# Reading a minibinder interface on a Vibrio helix-turn-helix protein

An aspartate sits at the start of a loop in our target, a helix-turn-helix domain protein from Vibrio, placing a negative charge between a leucine and an isoleucine. We follow a series of variants of a 71-residue minibinder at this site. All structures and outcomes come from computation and interface scoring, not from experiment.

Target sequence: MKTNEHEQQSEPLYISDEQIRDLLDISQPTLWRLTKNGGLPESISGMRGKRPYAKFKAWAIERGMMTATQFLRL

Starting binder sequence: SVEAIIDTLKKIIKPIIRPILRRRVARRAGGGPLSPSDEQKAENEVESVADDLALAARKIISRIVEAIENQ

The predicted pose of the binder on its target:
């Protein structure tokens, strides 16, 4: 995710497994466990390791793992 | 930062839980010396527990940050 201060930049369409692991400080097996049992949105069909950004954001906020303000700073 | 706090927490907790989880794996394997595969299994359990702790801490920290920002 870019951290620059350009306020007009739209949200990404996708977020990678690597980006999620960095944001949550977890391993890939934990990411898979969250997908299987924790409601983490699945990878997009045909796009291994890419997940819908909007669904991830909603999930992270709903679960209390990130705040809406944290996403504005990304 | 939140990331630095969580990274530090994981670093502190792993040496504490590792001997506990190694003993647990050893007991399930019959009590003898750990094989290389059992050592990897124990280390996987250490990482899993540390990740679960990180997620729990993040939930707490997020609530604290939200409370401060709403003041």
């Amino acid at each position: 995710m870019k951290t620059n201060e350009h306020e007009q930049q739209s949200e990404p369409l996708y977020i990678s497994d690597e980006q999620i692991r960095d944001l949550l400080d977890i391993s890939q097996p934990t990411l898979w466990r969250l997908t299987k049992n924790g409601g983490l949105p699945e990878s997009i069909s045909g796009m291994r390791g890419k997940r819908p950004y909007a669904k991830f954001k909603a999930w992270a906020i709903e679960r209390g793992m990130m705040t809406a303000t944290q996403f504005l700073r990304l | 930062s939140v990331e630095a706090i969580i990274d530090t927490l994981k670093k502190i907790i792993k040496p504490i839980i590792r001997p506990i989880l190694r003993r647990r794996v050893a007991r399930r394997a019959g009590g003898g010396p750990l094989s290389p595969s059992d050592e990897q299994k124990a280390e996987n359990e250490v990482e899993s527990v540390a990740d679960d702790l990180a997620l729990a801490a993040r939930k707490i920290i997020s609530r604290i940050v939200e409370a401060i920002e709403n003041q």

In the starting model, binder helix 1 brings I6, D7 and K10 up to that aspartate, target D25. Helix 2 supplies the rest: S48, D51 and D52 meet a mostly polar patch around target S27, T30 and R33, while L55, R58 and K59 cover a more hydrophobic surface around target L24 and M65.

Every mutation is in the binder. Each design is compared with the parent, meaning the best design so far.

## D51P

The D51P design is far inferior by the score. In the parent, D51 rests against target I26 and T30 and hydrogen-bonds to S27, its backbone and T30. With proline, no reliable binding arrangement is predicted. Proline cannot make those bonds and may also distort helix 2.

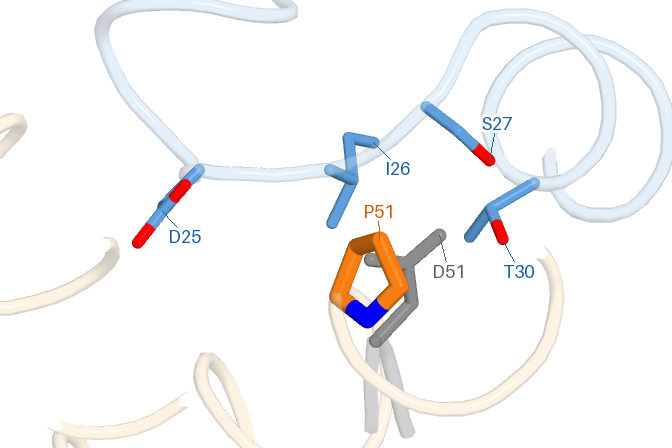
D51P overlaid on the parent's pose near target D25, I26, S27 and T30, with the old side chain gray, the new one orange and target residues blue. Dashes in these pictures mark polar contacts in a single prediction; a bond that most other predictions lack is treated as absent in the text.

## D52L and E66D

Together, D52L and E66D give a greatly inferior score. The parent's D52 forms a salt bridge with target R33, whereas E66 only grazes target T67. The variant cannot be placed with confidence. Loss of the salt bridge is the likelier cause, although this pair does not separate the two mutations.

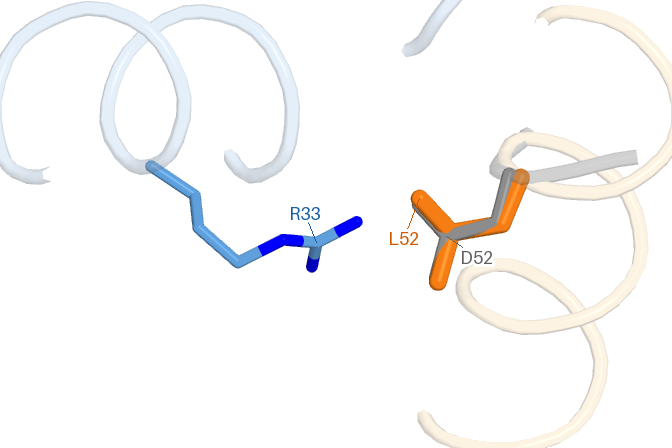
D52L overlaid on the parent's pose beside target R33.

## I6K and L55P

By the score, combining I6K with L55P is far inferior. I6 originally lies against target D25, and L55 nestles among target L24, I26, L34 and M65. No dependable complex emerges for the variant. Replacing a central leucine with a helix-disrupting residue is a plausible cause, but the lysine may contribute.

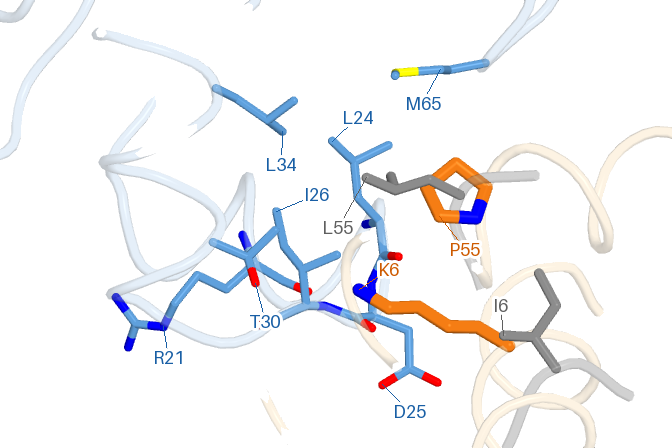
L55P and I6K overlaid on the parent's pose, with target L24, D25, I26, L34 and M65.

## I6R and E47D

The design carrying I6R and E47D is also much inferior by the score. In the parent, I6 contacts target D25 and E47 just reaches target S27. Arginine might seem a natural partner for D25, yet the variant's position on the target is uncertain. The contacts do not reveal which mutation is responsible.

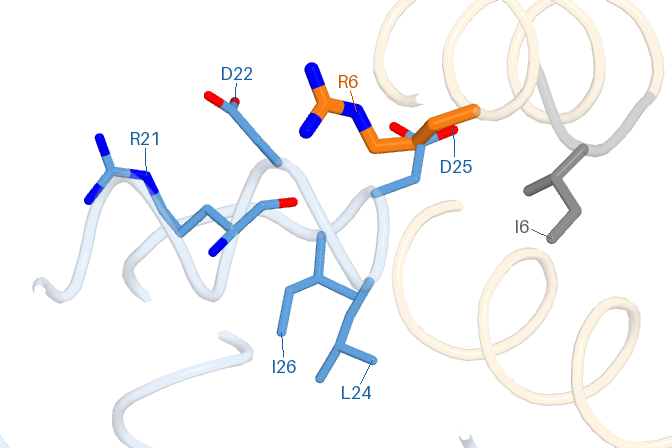
I6R overlaid on the parent's pose near target R21, D22, L24, D25 and I26.

## E47Q

E47Q leaves the score essentially level. Glutamine settles against target S27, which glutamate only brushes, but the closer contact brings no clear benefit. The negative charge here appears dispensable, and the parent stays as it is.

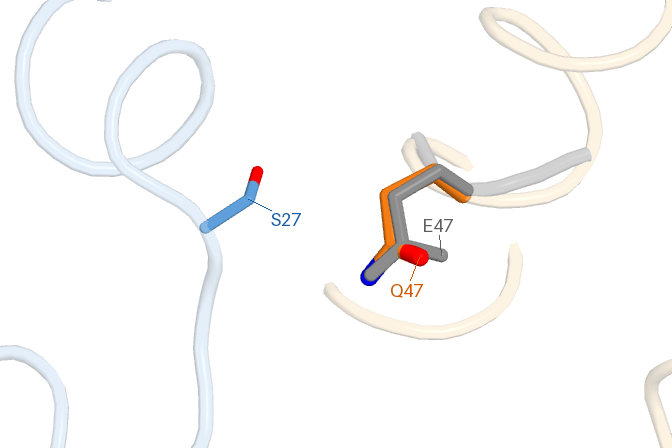
E47Q beside target S27.

## D52Q

On its own, D52Q makes the design far inferior by the score. The salt bridge to target R33 disappears, and glutamine finds no lasting contact in its place. Since glutamine is polar but neutral, we can infer that hydrogen-bonding ability alone is insufficient here. A need for negative charge would also fit the earlier design containing D52L.

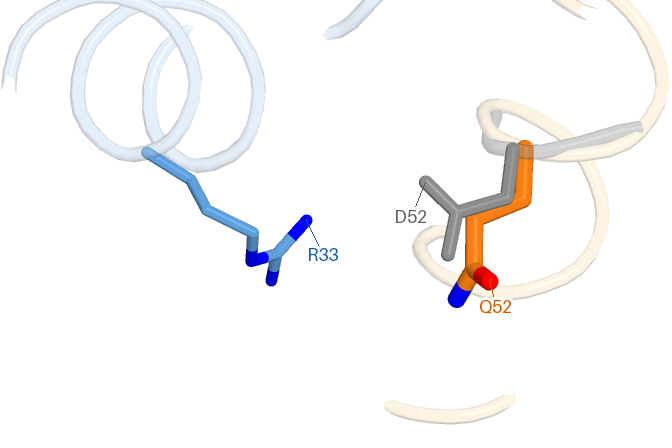
D52Q beside target R33.

## E69S

With E69S, design and parent are about equal by the score. Neither glutamate nor serine keeps a contact with the target from this end of helix 2, which probably explains the indifference. The mutation is not retained.

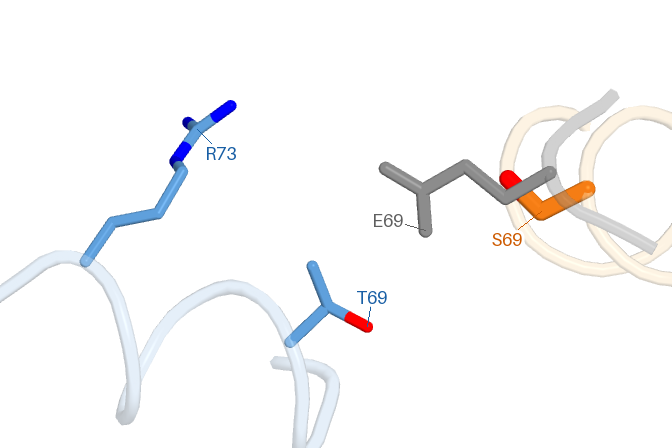
E69S with target T69 and R73.

## D7S

D7S is superior by the score, and this design becomes the parent. Binder D7 holds a negative charge close to target D25, whereas serine is neutral and makes only glancing contact. The gain probably comes from relieving repulsion: a predicted interface can improve without acquiring a new bond.

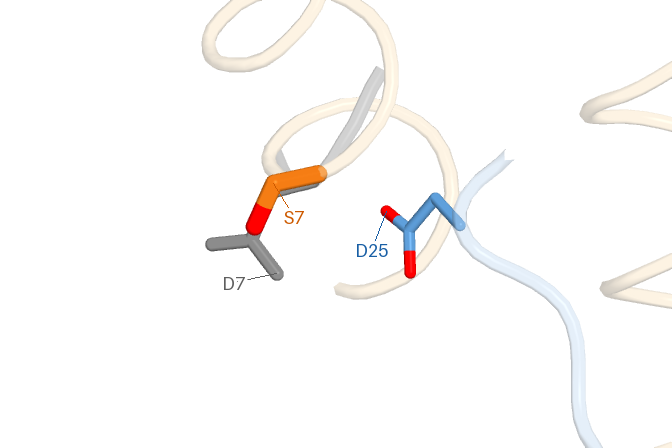
D7S beside target D25.

## S7R and S62V

Adding S7R and S62V yields a superior score, and both carry forward. Like the serine before it, R7 only skims target D25, though its charge is complementary. S62 lightly touches target G64 through T67 and Q70, while V62 packs against G64, whose lack of a side chain may let valine approach closely.

Elsewhere, binder E3 gains a hydrogen bond to target Q70, while binder I6 and L55 lose their packing against target D25 and L24, respectively. This design alone cannot assign the gain to either mutation.

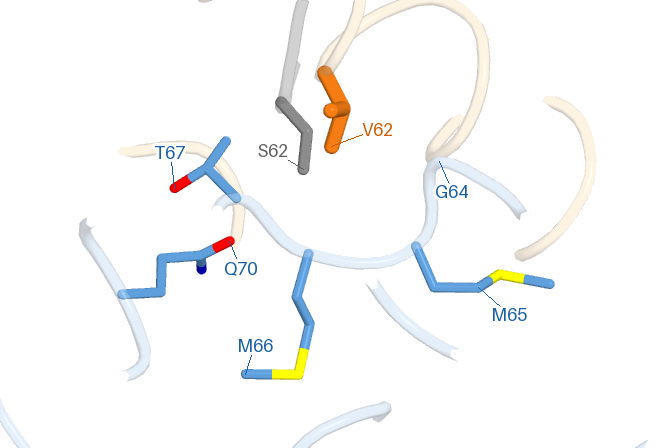
S62V with target G64, M65, M66, T67 and Q70.

## K10Y

K10Y proves far inferior by the score. Tyrosine preserves lysine's hydrogen bond to the backbone of target D25 but loses the salt bridge. Binder I6 now packs against D25, binder R58 forms a salt bridge with it, and V62 meets target M65, while the bond from E3 to target Q70 goes. The new contacts evidently do not compensate, suggesting that a positive charge at position 10 matters.

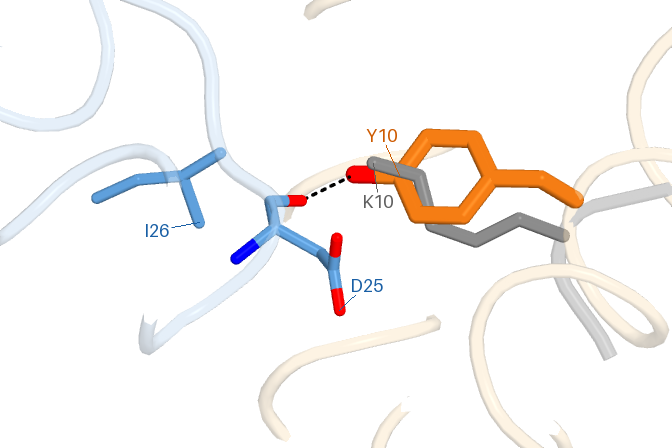
K10Y beside target D25 and I26.

## R58F

The score for R58F is greatly inferior to the parent's. R58 lies along target L24 and M65 and hydrogen-bonds to the L24 backbone. With phenylalanine, the model offers no trustworthy placement. A ring might suit those hydrophobic neighbours, but the site seems to need arginine's combination of a flexible stem and a hydrogen-bonding tip.

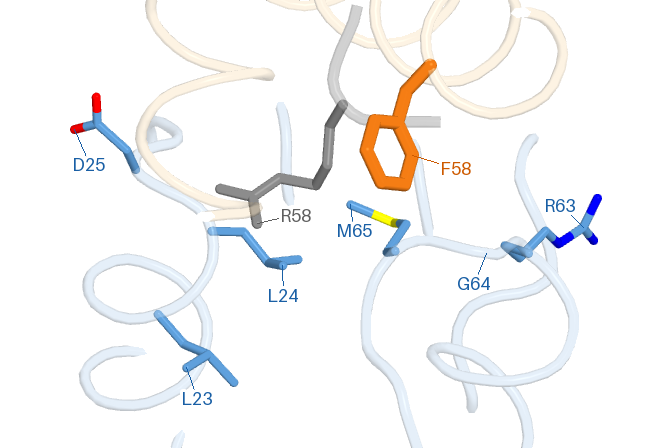
R58F among target L23, L24, D25, R63, G64 and M65.

## K59F

K59F is inferior by the score. The parent's lysine rests on target M65, whereas phenylalanine rests on target G64, and binder V62 loses its own packing there. The bulky ring may fit this loop less comfortably, although the contacts alone do not establish why.

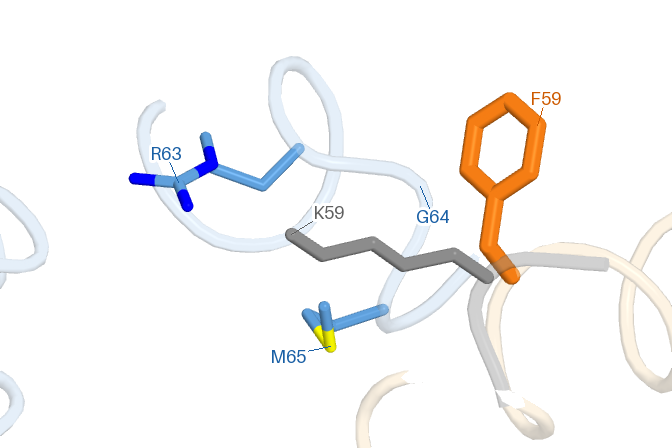
K59F near target R63, G64 and M65.

## E3F and D51T

Pairing E3F with D51T produces a design far inferior by the score. The parent uses E3 to hydrogen-bond to target Q70 and D51 to engage target I26, S27 and T30, and the variant has no convincing docked arrangement. Threonine probably cannot reproduce the carboxylate's bonding pattern, which would agree with D51P, but E3F may share the blame.

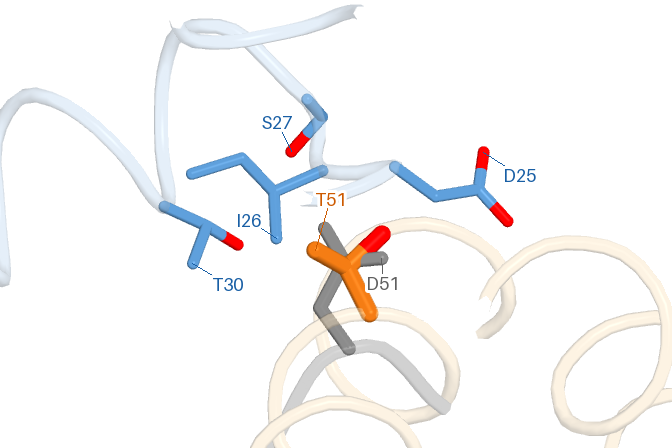
D51T overlaid on the parent's pose near target D25, I26, S27 and T30.

## K59P

By the score, K59P is superior, making this design the new parent. Proline contacts target G64 where lysine contacted M65. Binder E3 loses its bond to target Q70, and binder L55 and V62 stop packing against target M65 and G64, respectively.

These contacts do not explain the gain, especially as phenylalanine also reaches G64. Proline's compact ring, or a local adjustment of the helix, may suit the loop better.

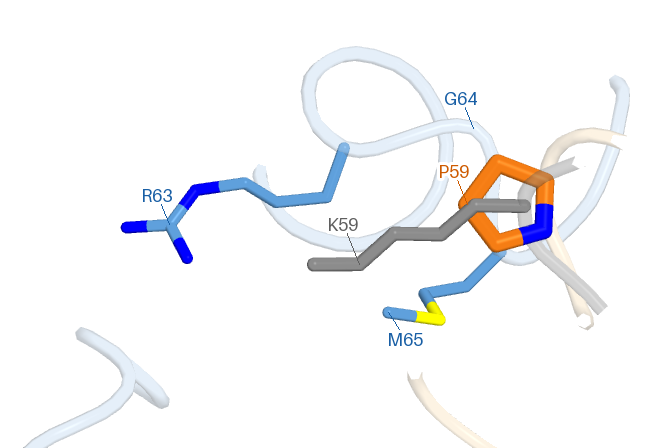
K59P near target R63, G64 and M65.

## I6V

I6V scores on a par with the parent and is not kept. At this stage both isoleucine and valine lie at the fringe of target D25, so trimming one carbon probably changes little.

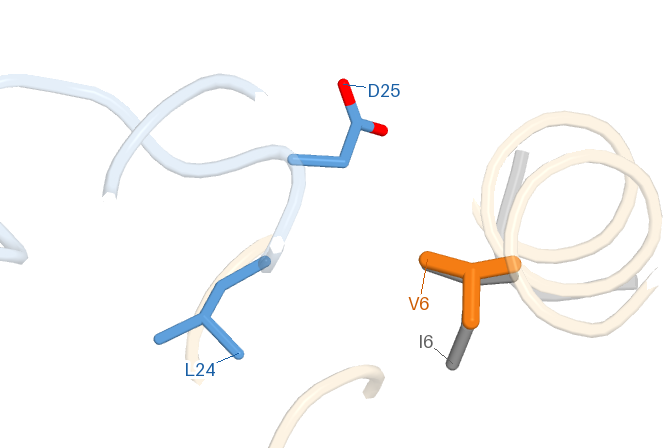
I6V near target L24 and D25.

## L55P

Taken alone, L55P is far inferior by the score. The parent's leucine sits against target I26 and L34, and with proline the binding arrangement becomes uncertain. Lost hydrophobic packing and a disturbed helix could both contribute. Proline's success at position 59 does not transfer to a position one turn away.

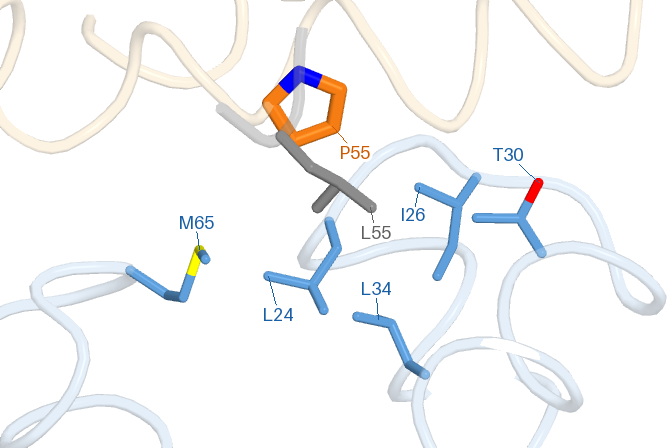
L55P overlaid on the parent's pose among target L24, I26, T30, L34 and M65.

## V62S

The reversion V62S gives an inferior score, so valine stays. In this parent, valine only brushes target G64, M65, T67 and Q70, and serine keeps just the light contact with G64. Even loose nonpolar contact therefore seems useful. This supports a role for valine in the earlier paired gain, while the contribution of R7 remains untested on its own.

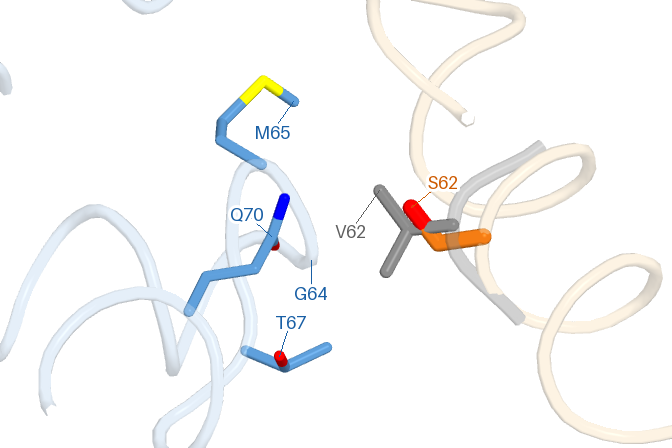
V62S with target G64, M65, T67 and Q70.

## The resulting binder and what the target wants

The best design overall is the one produced by K59P. Relative to the start it carries D7R, K59P and S62V, and it is far superior by the score, with a confidently predicted interface.

Final binder sequence: SVEAIIRTLKKIIKPIIRPILRRRVARRAGGGPLSPSDEQKAENEVESVADDLALAARPIIVRIVEAIENQ

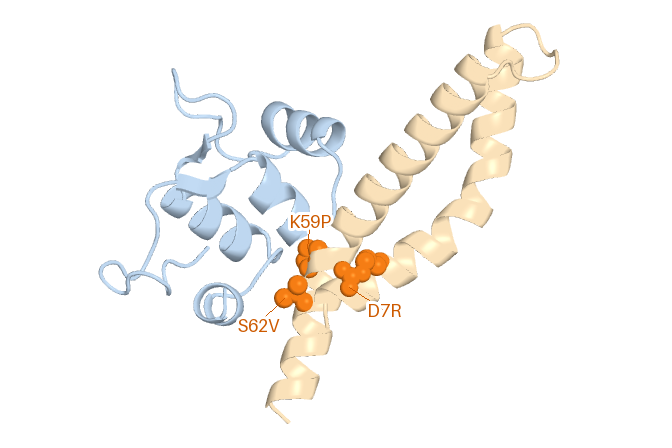
The whole final complex, with the target pale blue, the binder pale orange and the side chains that differ from the start as orange spheres.

The predictions favor a binder that matches the target's polar groups around a hydrophobic contact. Lysine at binder position 10 pairs with target D25. Aspartate at 51 hydrogen-bonds to target S27 and T30, and aspartate at 52 pairs with target R33, which binder S48 also engages. Leucine at 55 covers target I26 and L34, while arginine at 58 combines packing against target L24 and M65 with hydrogen bonds to the nearby backbone.

At the edges, the predictions favor serine or arginine over aspartate at binder position 7, proline over lysine or phenylalanine at 59, and valine over serine at 62. Positions 6, 47 and 69 tolerate the single mutations tried. The changes to avoid, for predicted binding, are placing an acid beside target D25, removing the charge at binder positions 10 or 52, introducing phenylalanine at 58 or 59, and putting proline at 51 or 55.